The UBX domain of human NSFL1 cofactor p47 poses a problem of mixed chemistry: along its helical face, hydrophobic side chains lie beside aspartates, with a polar strand at the edge. A binder has to cover the greasy parts while giving partners to the charges it buries.

Target sequence: ESEPTTNIQIRLADGGRLVQKFNHSHRISDIRLFIVDARPAMAATSFILMTTFPNKELADESQTLKEANLLNAVIVQR

Starting antibody Fv: VH: QVQLQQSGPRLVRPSQTLSLTCAISGDSGGVYLVILSWIRQSPSRGLEWLGRTYSVGYWSNEYAVSVKSRITVNPDTSRNQFTLQLNSVTPEDTALYYCARKAIYEDGTVFYYWGQGTLVTVSS VL: QSALTQPASVSGSPGQSITISCTGTSSDIGQYDYVTWYQQHPDKAPKVLLYYVSNRPSGVSSRFSGSKSGNTASLTISGLQAEDQADYHCSSYHIFSPEVFGGGTKLTVL

This is the structural model for those sequences.
Amino acid sequence: ESEPTTNIQIRLADGGRLVQKFNHSHRISDIRLFIVDARPAMAATSFILMTTFPNKELADESQTLKEANLLNAVIVQR
Amino acid sequence: QVQLQQSGPRLVRPSQTLSLTCAISGDSGGVYLVILSWIRQSPSRGLEWLGRTYSVGYWSNEYAVSVKSRITVNPDTSRNQFTLQLNSVTPEDTALYYCARKAIYEDGTVFYYWGQGTLVTVSS
Amino acid sequence: QSALTQPASVSGSPGQSITISCTGTSSDIGQYDYVTWYQQHPDKAPKVLLYYVSNRPSGVSSRFSGSKSGNTASLTISGLQAEDQADYHCSSYHIFSPEVFGGGTKLTVL
């Protein structure tokens, strides 16, 4: 019943930081959902999700965290 | 403006399924994220969250561990309502049942309302 | 299972200010701004007073305010009125977690 999990650090555009446990099978779009649930004003803004080192836009938000190789990643809201 | 109206039986016999409906009116759309929840209240347990369903384009559920094996929460977008089904009820399930809706709109506005409550008695 | 801790009762006189605390942990209130406060009069459904710690819905008096420090959220009611006599509940959750409620606080206006 339990799924494998990973911790994701999210660096918000306002300089804030969230750390949240996600399932490997959660999608990048779930990270976007979590950000907006935490900060409803972000629903009205356009932002992208990126990695750092290397800088890479996470354009396909339908990918799972495992598929996108984001386990234990730091994801940046820009 | 948004109103939640609950309906369903007020008396349910042990071992049967408790089914409640929450109808939503007054919503004009533009919702980014909607969270639809069921909560119950009893003197012995206070307020107890039972579960939620939520959507940002697809529906997902979270259920309280205490009822996870018996609960289903279903959205019905065509009728603008959502339901609670709780199987195999016992007298311990006697409580006031509330639905609740939190919506985050595309402009960042948040509305968060509860229904009026339905007292459900589980008794033979 | 983390439950939120509230005092069982508080009291105040008309015109005074009172504060009701809601204490959680570093993994809920300490980390997130997902604190909701509810007012519940006898035989009525809970009414949302504040969400996201301090945001007041339309129709809720500015006498109700909220704050958070560390793992503790606070509801402050200024200018107490007889109609404020009610039960007050706090809750916390994020979308992927269970919602947890405090045990409730009975406010008596003397």
């Amino acid at each position: 019943e339990s799924e494998p999990t990973t911790n994701i650090q999210i660096r918000l555009a306002d300089g804030g930081r969230l750390v949240q446990k996600f399932n490997h099978s959660h999608r990048i779009s779930d990270i976007r959902l979590f950000i907006v649930d935490a900060r409803p004003a972000m629903a009205a803004t356009s932002f992208i999700l990126m990695t750092t080192f290397p800088n890479k836009e996470l354009a396909d938000e339908s990918q799972t965290l495992k598929e996108a190789n984001l386990l234990n990643a730091v994801i940046v809201q820009r | 403006q948004v109103q939640l109206q609950q309906s369903g039986p007020r008396l349910v016999r042990p071992s049967q399924t408790l089914s409640l409906t929450c109808a939503i009116s007054g919503d004009s759309g533009g919702v980014y994220l909607v969270i639809l929840s069921w909560i119950r209240q009893s003197p012995s347990r206070g307020l107890e969250w039972l579960g939620r369903t939520y959507s940002v384009g697809y529906w997902s559920n979270e259920y309280a561990v205490s009822v996870k094996s018996r609960i289903t929460v279903n959205p019905d977008t065509s009728r603008n309502q959502f339901t609670l089904q709780l199987n195999s009820v016992t007298p311990e399930d006697t409580a006031l049942y509330y639905c609740a809706r939190k919506a985050i709109y595309e402009d960042g506005t948040v509305f968060y309302y509860w229904g009026q409550g339905t007292l459900v008695t589980v008794s033979s | 299972q983390s439950a939120l801790t509230q005092p069982a009762s508080v009291s105040g006189s008309p015109g005074q200010s009172i504060t009701i605390s809601c204490t959680g942990t570093s993994s809920d209130i300490g980390q997130y701004d997902y604190v909701t406060w509810y007012q519940q009069h006898p035989d009525k459904a809970p009414k949302v007073l504040l969400y996201y710690v301090s945001n007041r819905p339309s129709g809720v008096s500015s006498r109700f305010s909220g704050s958070k420090s560390g793992n503790t959220a606070s509801l402050t009611i200024s200018g107490l009125q007889a109609e404020d006599q009610a039960d007050y509940h706090c809750s916390s959750y994020h979308i992927f977690s269970p919602e947890v409620f405090g045990g409730g606080t009975k406010l008596t206006v003397l």

Every structure and binding outcome here comes from prediction rather than measurement. Binder residues carry H: or L: for the heavy or light chain, target residues have no prefix, and numbering is sequential along each chain. Each candidate is compared with the baseline, the best design so far.

What's the verdict on Y to T at position H:32, where a CDR-H1 ring rests against V36 and A43? Unfavourable, with weaker predicted binding. Threonine keeps A43 but loses V36, probably because it is too short to span both.

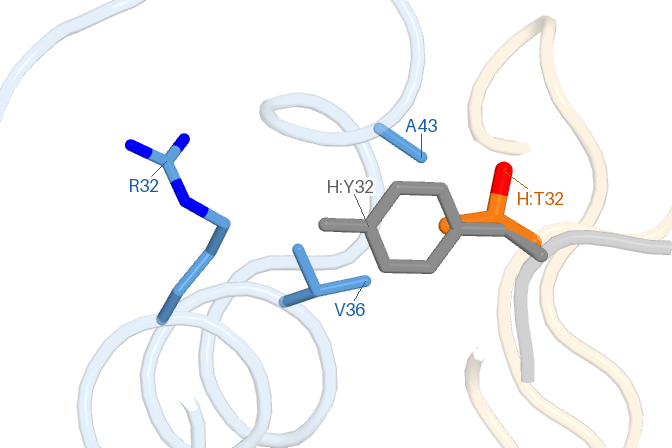
Y to T at H:32 near R32, V36 and A43, with the old side chain gray, the new one orange and target residues blue. Here and below, any dashes link polar atoms that lie close in one sampled model; the text follows the consensus of the predictions, so the two can differ.

In the third CDRs, H:I104 touches V36 and P40, while L:I95 touches L33 and D37. Does I to F at position H:104, with I to R at position L:95, improve affinity? No, predicted affinity is far poorer. No reliable pose emerges. Added bulk or a partly buried charge could be responsible, but the pair cannot be separated.

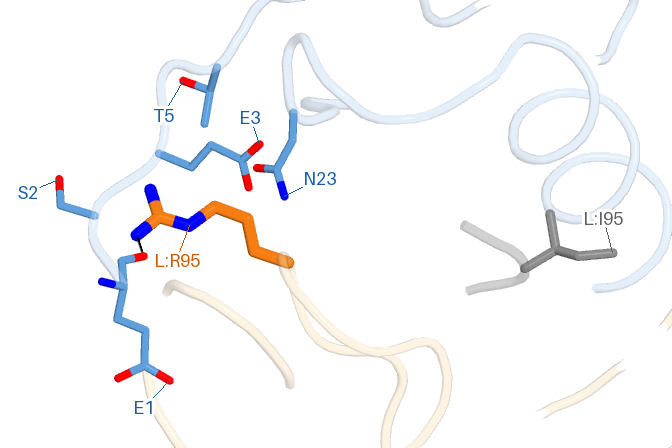
I to R at L:95, with the old binder overlaid on the new pose, near E1, E3 and N23.

L:Q31 hydrogen-bonds to the V19 backbone, and L:V53 has no lasting target contact. Would you expect Q to R at position L:31, with V to G at position L:53, to loosen the hold? No, the modelled hold is about unchanged, and the baseline stays. Arginine bonds to N7 instead and glycine remains unengaged, suggesting that glutamine's bond is replaceable.

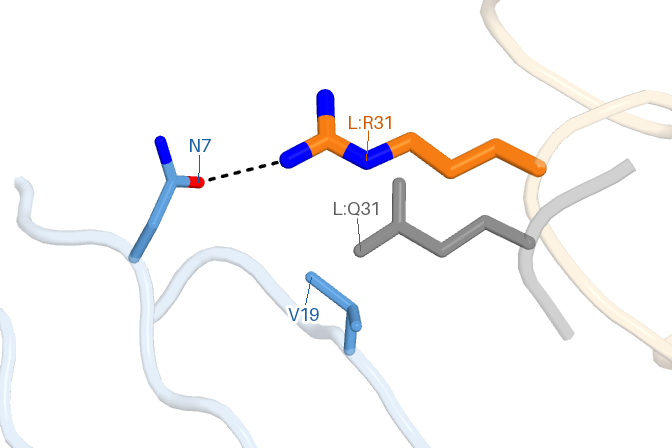
Q to R at L:31, with the old binder overlaid on the new pose, near N7 and V19.

In CDR-H2, H:V56 touches L33 and H:Y58 hydrogen-bonds to D30. How does V to L at position H:56, with Y to R at position H:58, stack up against the baseline? Slightly ahead in predicted binding, so both substitutions carry forward. Leucine still meets L33, and arginine forms a salt bridge with D30, though nearby R27 may repel it. Either change could supply the gain.

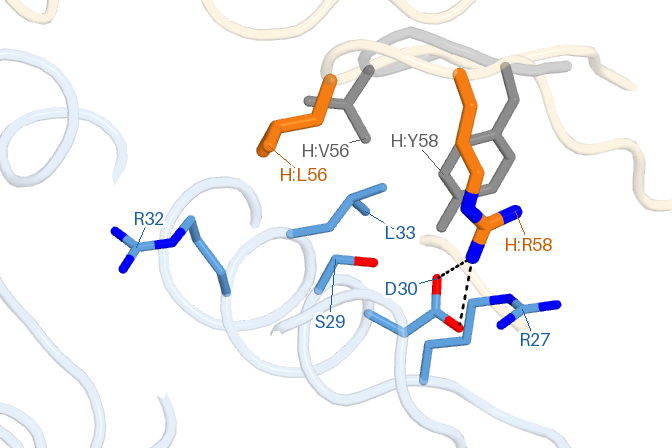
V to L at H:56 and Y to R at H:58, near R27, D30 and L33.

Would you keep or drop E to S at position H:106, whose backbone hydrogen-bonds to that of A44? Either way, since computed binding hardly shifts; the baseline retains glutamate. Serine makes the same bond, plausibly because a main-chain contact asks little of the side chain.

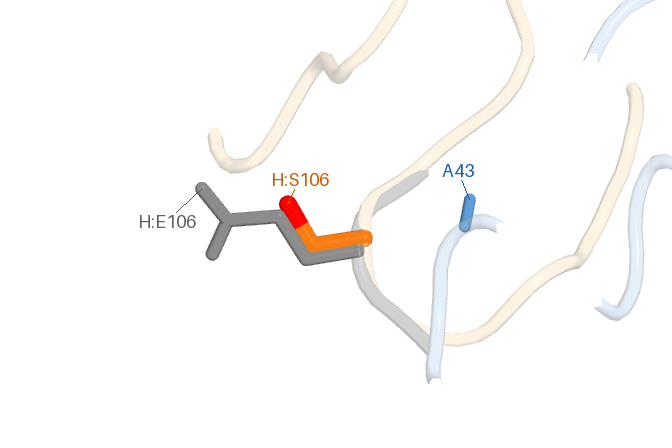
E to S at H:106, near A43.

What's the verdict on L to W at position H:33, which lies against the target's L33 and D37? Unfavourable: predicted binding weakens. Tryptophan keeps L33 but loses D37, the pose shifts, and H:I104 leaves P40. The large indole probably cannot fit without displacing its neighbours.

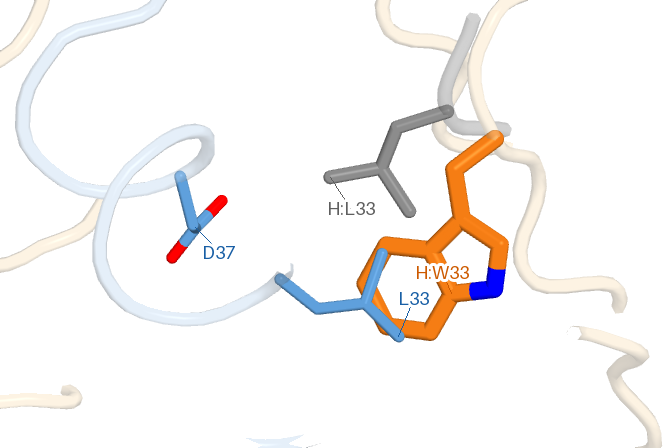
L to W at H:33, near the target's L33 and D37.

Does reverting R to Y at position H:58, now salt-bridged to D30 beside R27, give better affinity? No, predicted affinity is about equal, and arginine stays. Tyrosine hydrogen-bonds to S29 and D30, apparently a fair exchange. This hints that H:L56 contributed the earlier gain, though the margins are small.

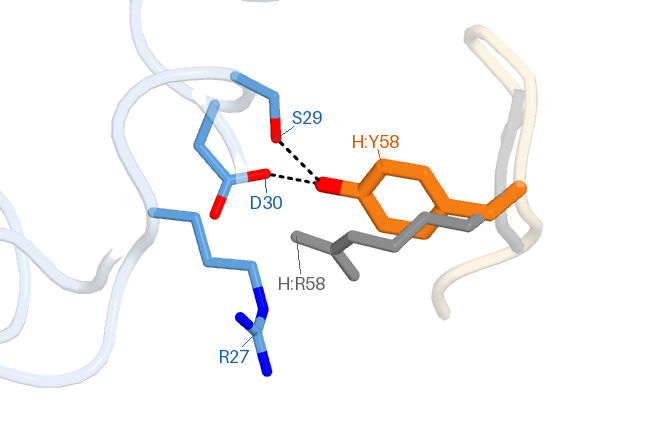
R to Y at H:58, near R27, S29 and D30.

Would you expect Y to R at position H:54, another contact for L33, to loosen the hold? Yes, it loosens slightly in the prediction. Arginine still touches L33 and adds a salt bridge to D30. That aspartate already has H:R58 as a baseline partner, so a second charge may not repay the loss of the ring.

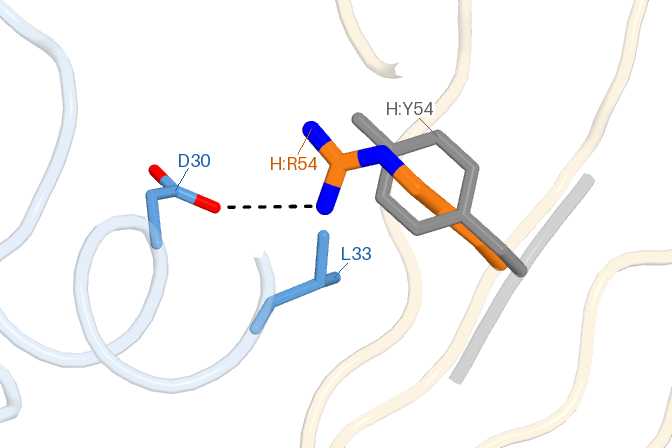
Y to R at H:54, near D30 and L33.

H:Y32 covers V36 and A43, while L:H94 in CDR-L3 hydrogen-bonds to Q20 and touches F34. How does Y to I at position H:32, with H to E at position L:94, compare with the baseline? Far behind in predicted binding. The pose is too uncertain to read contacts from, and this candidate alone cannot assign blame.

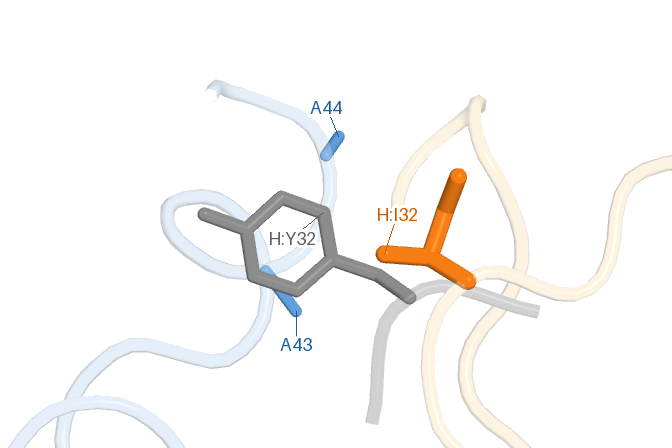
Y to I at H:32, with the old binder overlaid on the new pose, near A43 and A44.

In CDR-L1, L:Y34 leans on D37 and A38 and hydrogen-bonds to the A38 backbone. Would you keep or drop Y to M at position L:34? Keep it; predicted binding improves, making this the baseline. Methionine touches only A38, while L:Y93 gains a hydrogen bond to D37 and L:I95 reaches F34. A slimmer, flexible side chain may let CDR-L3 settle better.

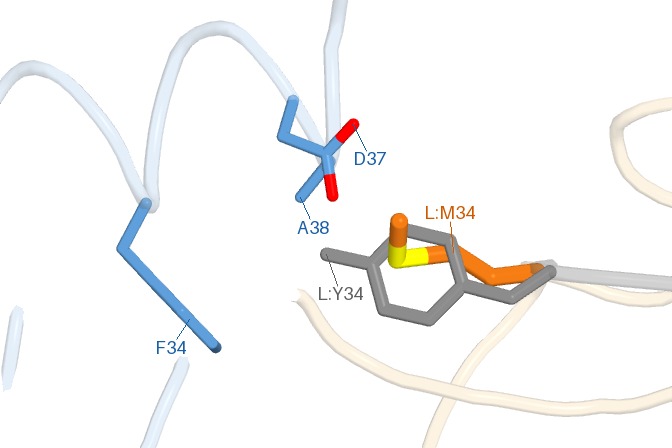
Y to M at L:34, near F34, D37 and A38.

What's the verdict on H to R at position L:94, where histidine bonds to Q20 and rests on F34? Mildly unfavourable, with slightly weaker modelled binding. Arginine preserves both contacts, but L:Y32 loses F34 and L:Y93 loses its bond to D37, so the cost may fall on neighbours.

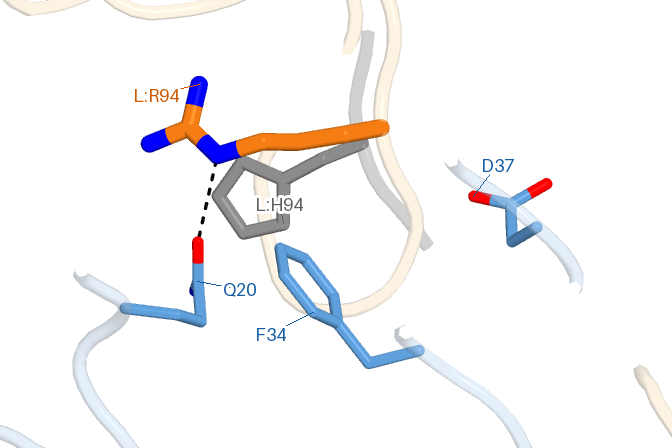
H to R at L:94, near Q20, F34 and D37.

Does H to N at position L:94, replacing the same partner of Q20 and F34, improve affinity? No, predicted affinity is poorer. Asparagine also keeps both contacts, so these do not explain the decline, although L:I95 slips from F34 and L:F96 from H26.

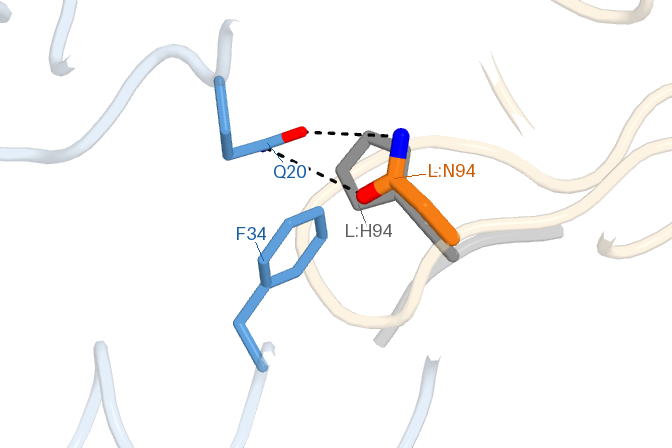
H to N at L:94, near Q20 and F34.

Would you expect H to E at position L:94, alone at this Q20 and F34 contact, to loosen the hold? No, the modelled hold tightens, and glutamate joins the baseline. It bonds to Q20 and gives up F34. All four residues tried here make that bond, so it cannot explain their order. The result casts suspicion on H:I32 in the earlier pair, though that candidate also lacked L:M34.

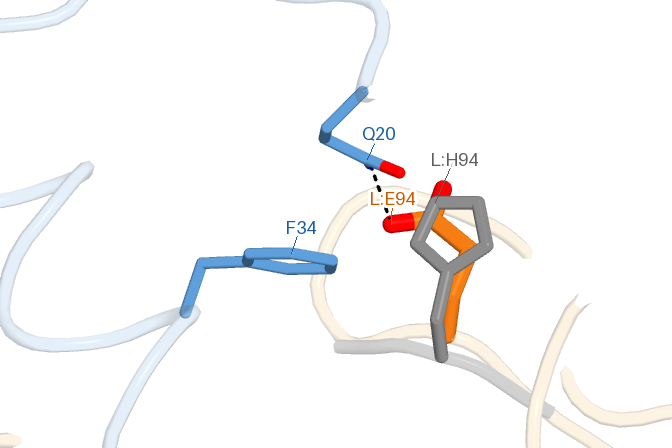
H to E at L:94, near Q20 and F34.

H:R58 pairs with D30 and lies against R27, while H:E106 only grazes A43 and A44. How does R to D at position H:58, with E to M at position H:106, stack up? Far behind the baseline in predicted binding. Aspartate makes no lasting contact, while methionine forms the backbone bond to A44. Repulsion from D30 is the likelier cause, since H:106 tolerates serine, but neither substitution is tested alone.

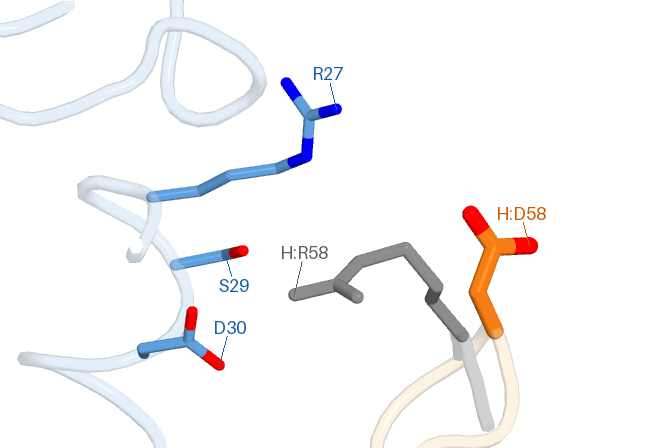
R to D at H:58, near R27, S29 and D30.

The best design overall carries H:L56, H:R58, L:M34 and L:E94, and is predicted to bind far better than the start, with a confidently modelled interface.

Its sequence: VH: QVQLQQSGPRLVRPSQTLSLTCAISGDSGGVYLVILSWIRQSPSRGLEWLGRTYSLGRWSNEYAVSVKSRITVNPDTSRNQFTLQLNSVTPEDTALYYCARKAIYEDGTVFYYWGQGTLVTVSS VL: QSALTQPASVSGSPGQSITISCTGTSSDIGQYDMVTWYQQHPDKAPKVLLYYVSNRPSGVSSRFSGSKSGNTASLTISGLQAEDQADYHCSSYEIFSPEVFGGGTKLTVL

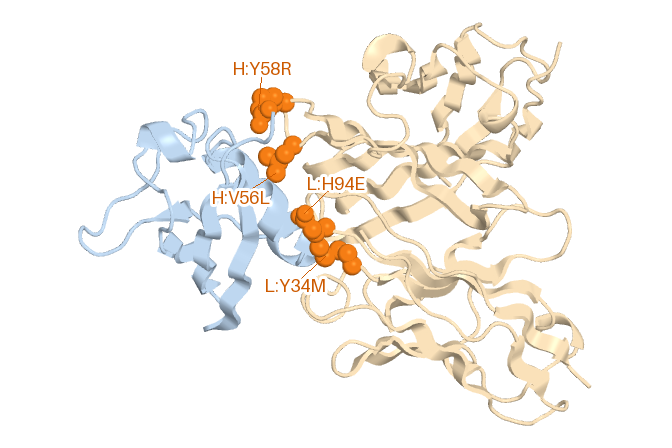
The whole final complex, with the target pale blue, the binder pale orange and side chains that differ from the start as orange spheres.

The predictions favour hydrophobic cover over the helical face: H:L33, H:Y54, H:L56 and L:I95 around L33, H:Y32 and H:I104 on V36, and L:Y32 and L:F96 on F34. The aspartates have polar partners, with H:K102 and L:Y93 at D37, and either arginine or tyrosine at H:58 for D30. Flexible methionine is preferred at L:34 against A38, and glutamate at L:94 facing Q20.

They disfavour a short side chain at H:32, a bulky one at H:33, asparagine at L:94 and, mildly, arginine at H:54 or L:94. On the less certain evidence of paired substitutions, they also caution against an acid facing D30, and against combining extra bulk at H:104 with a charge at L:95.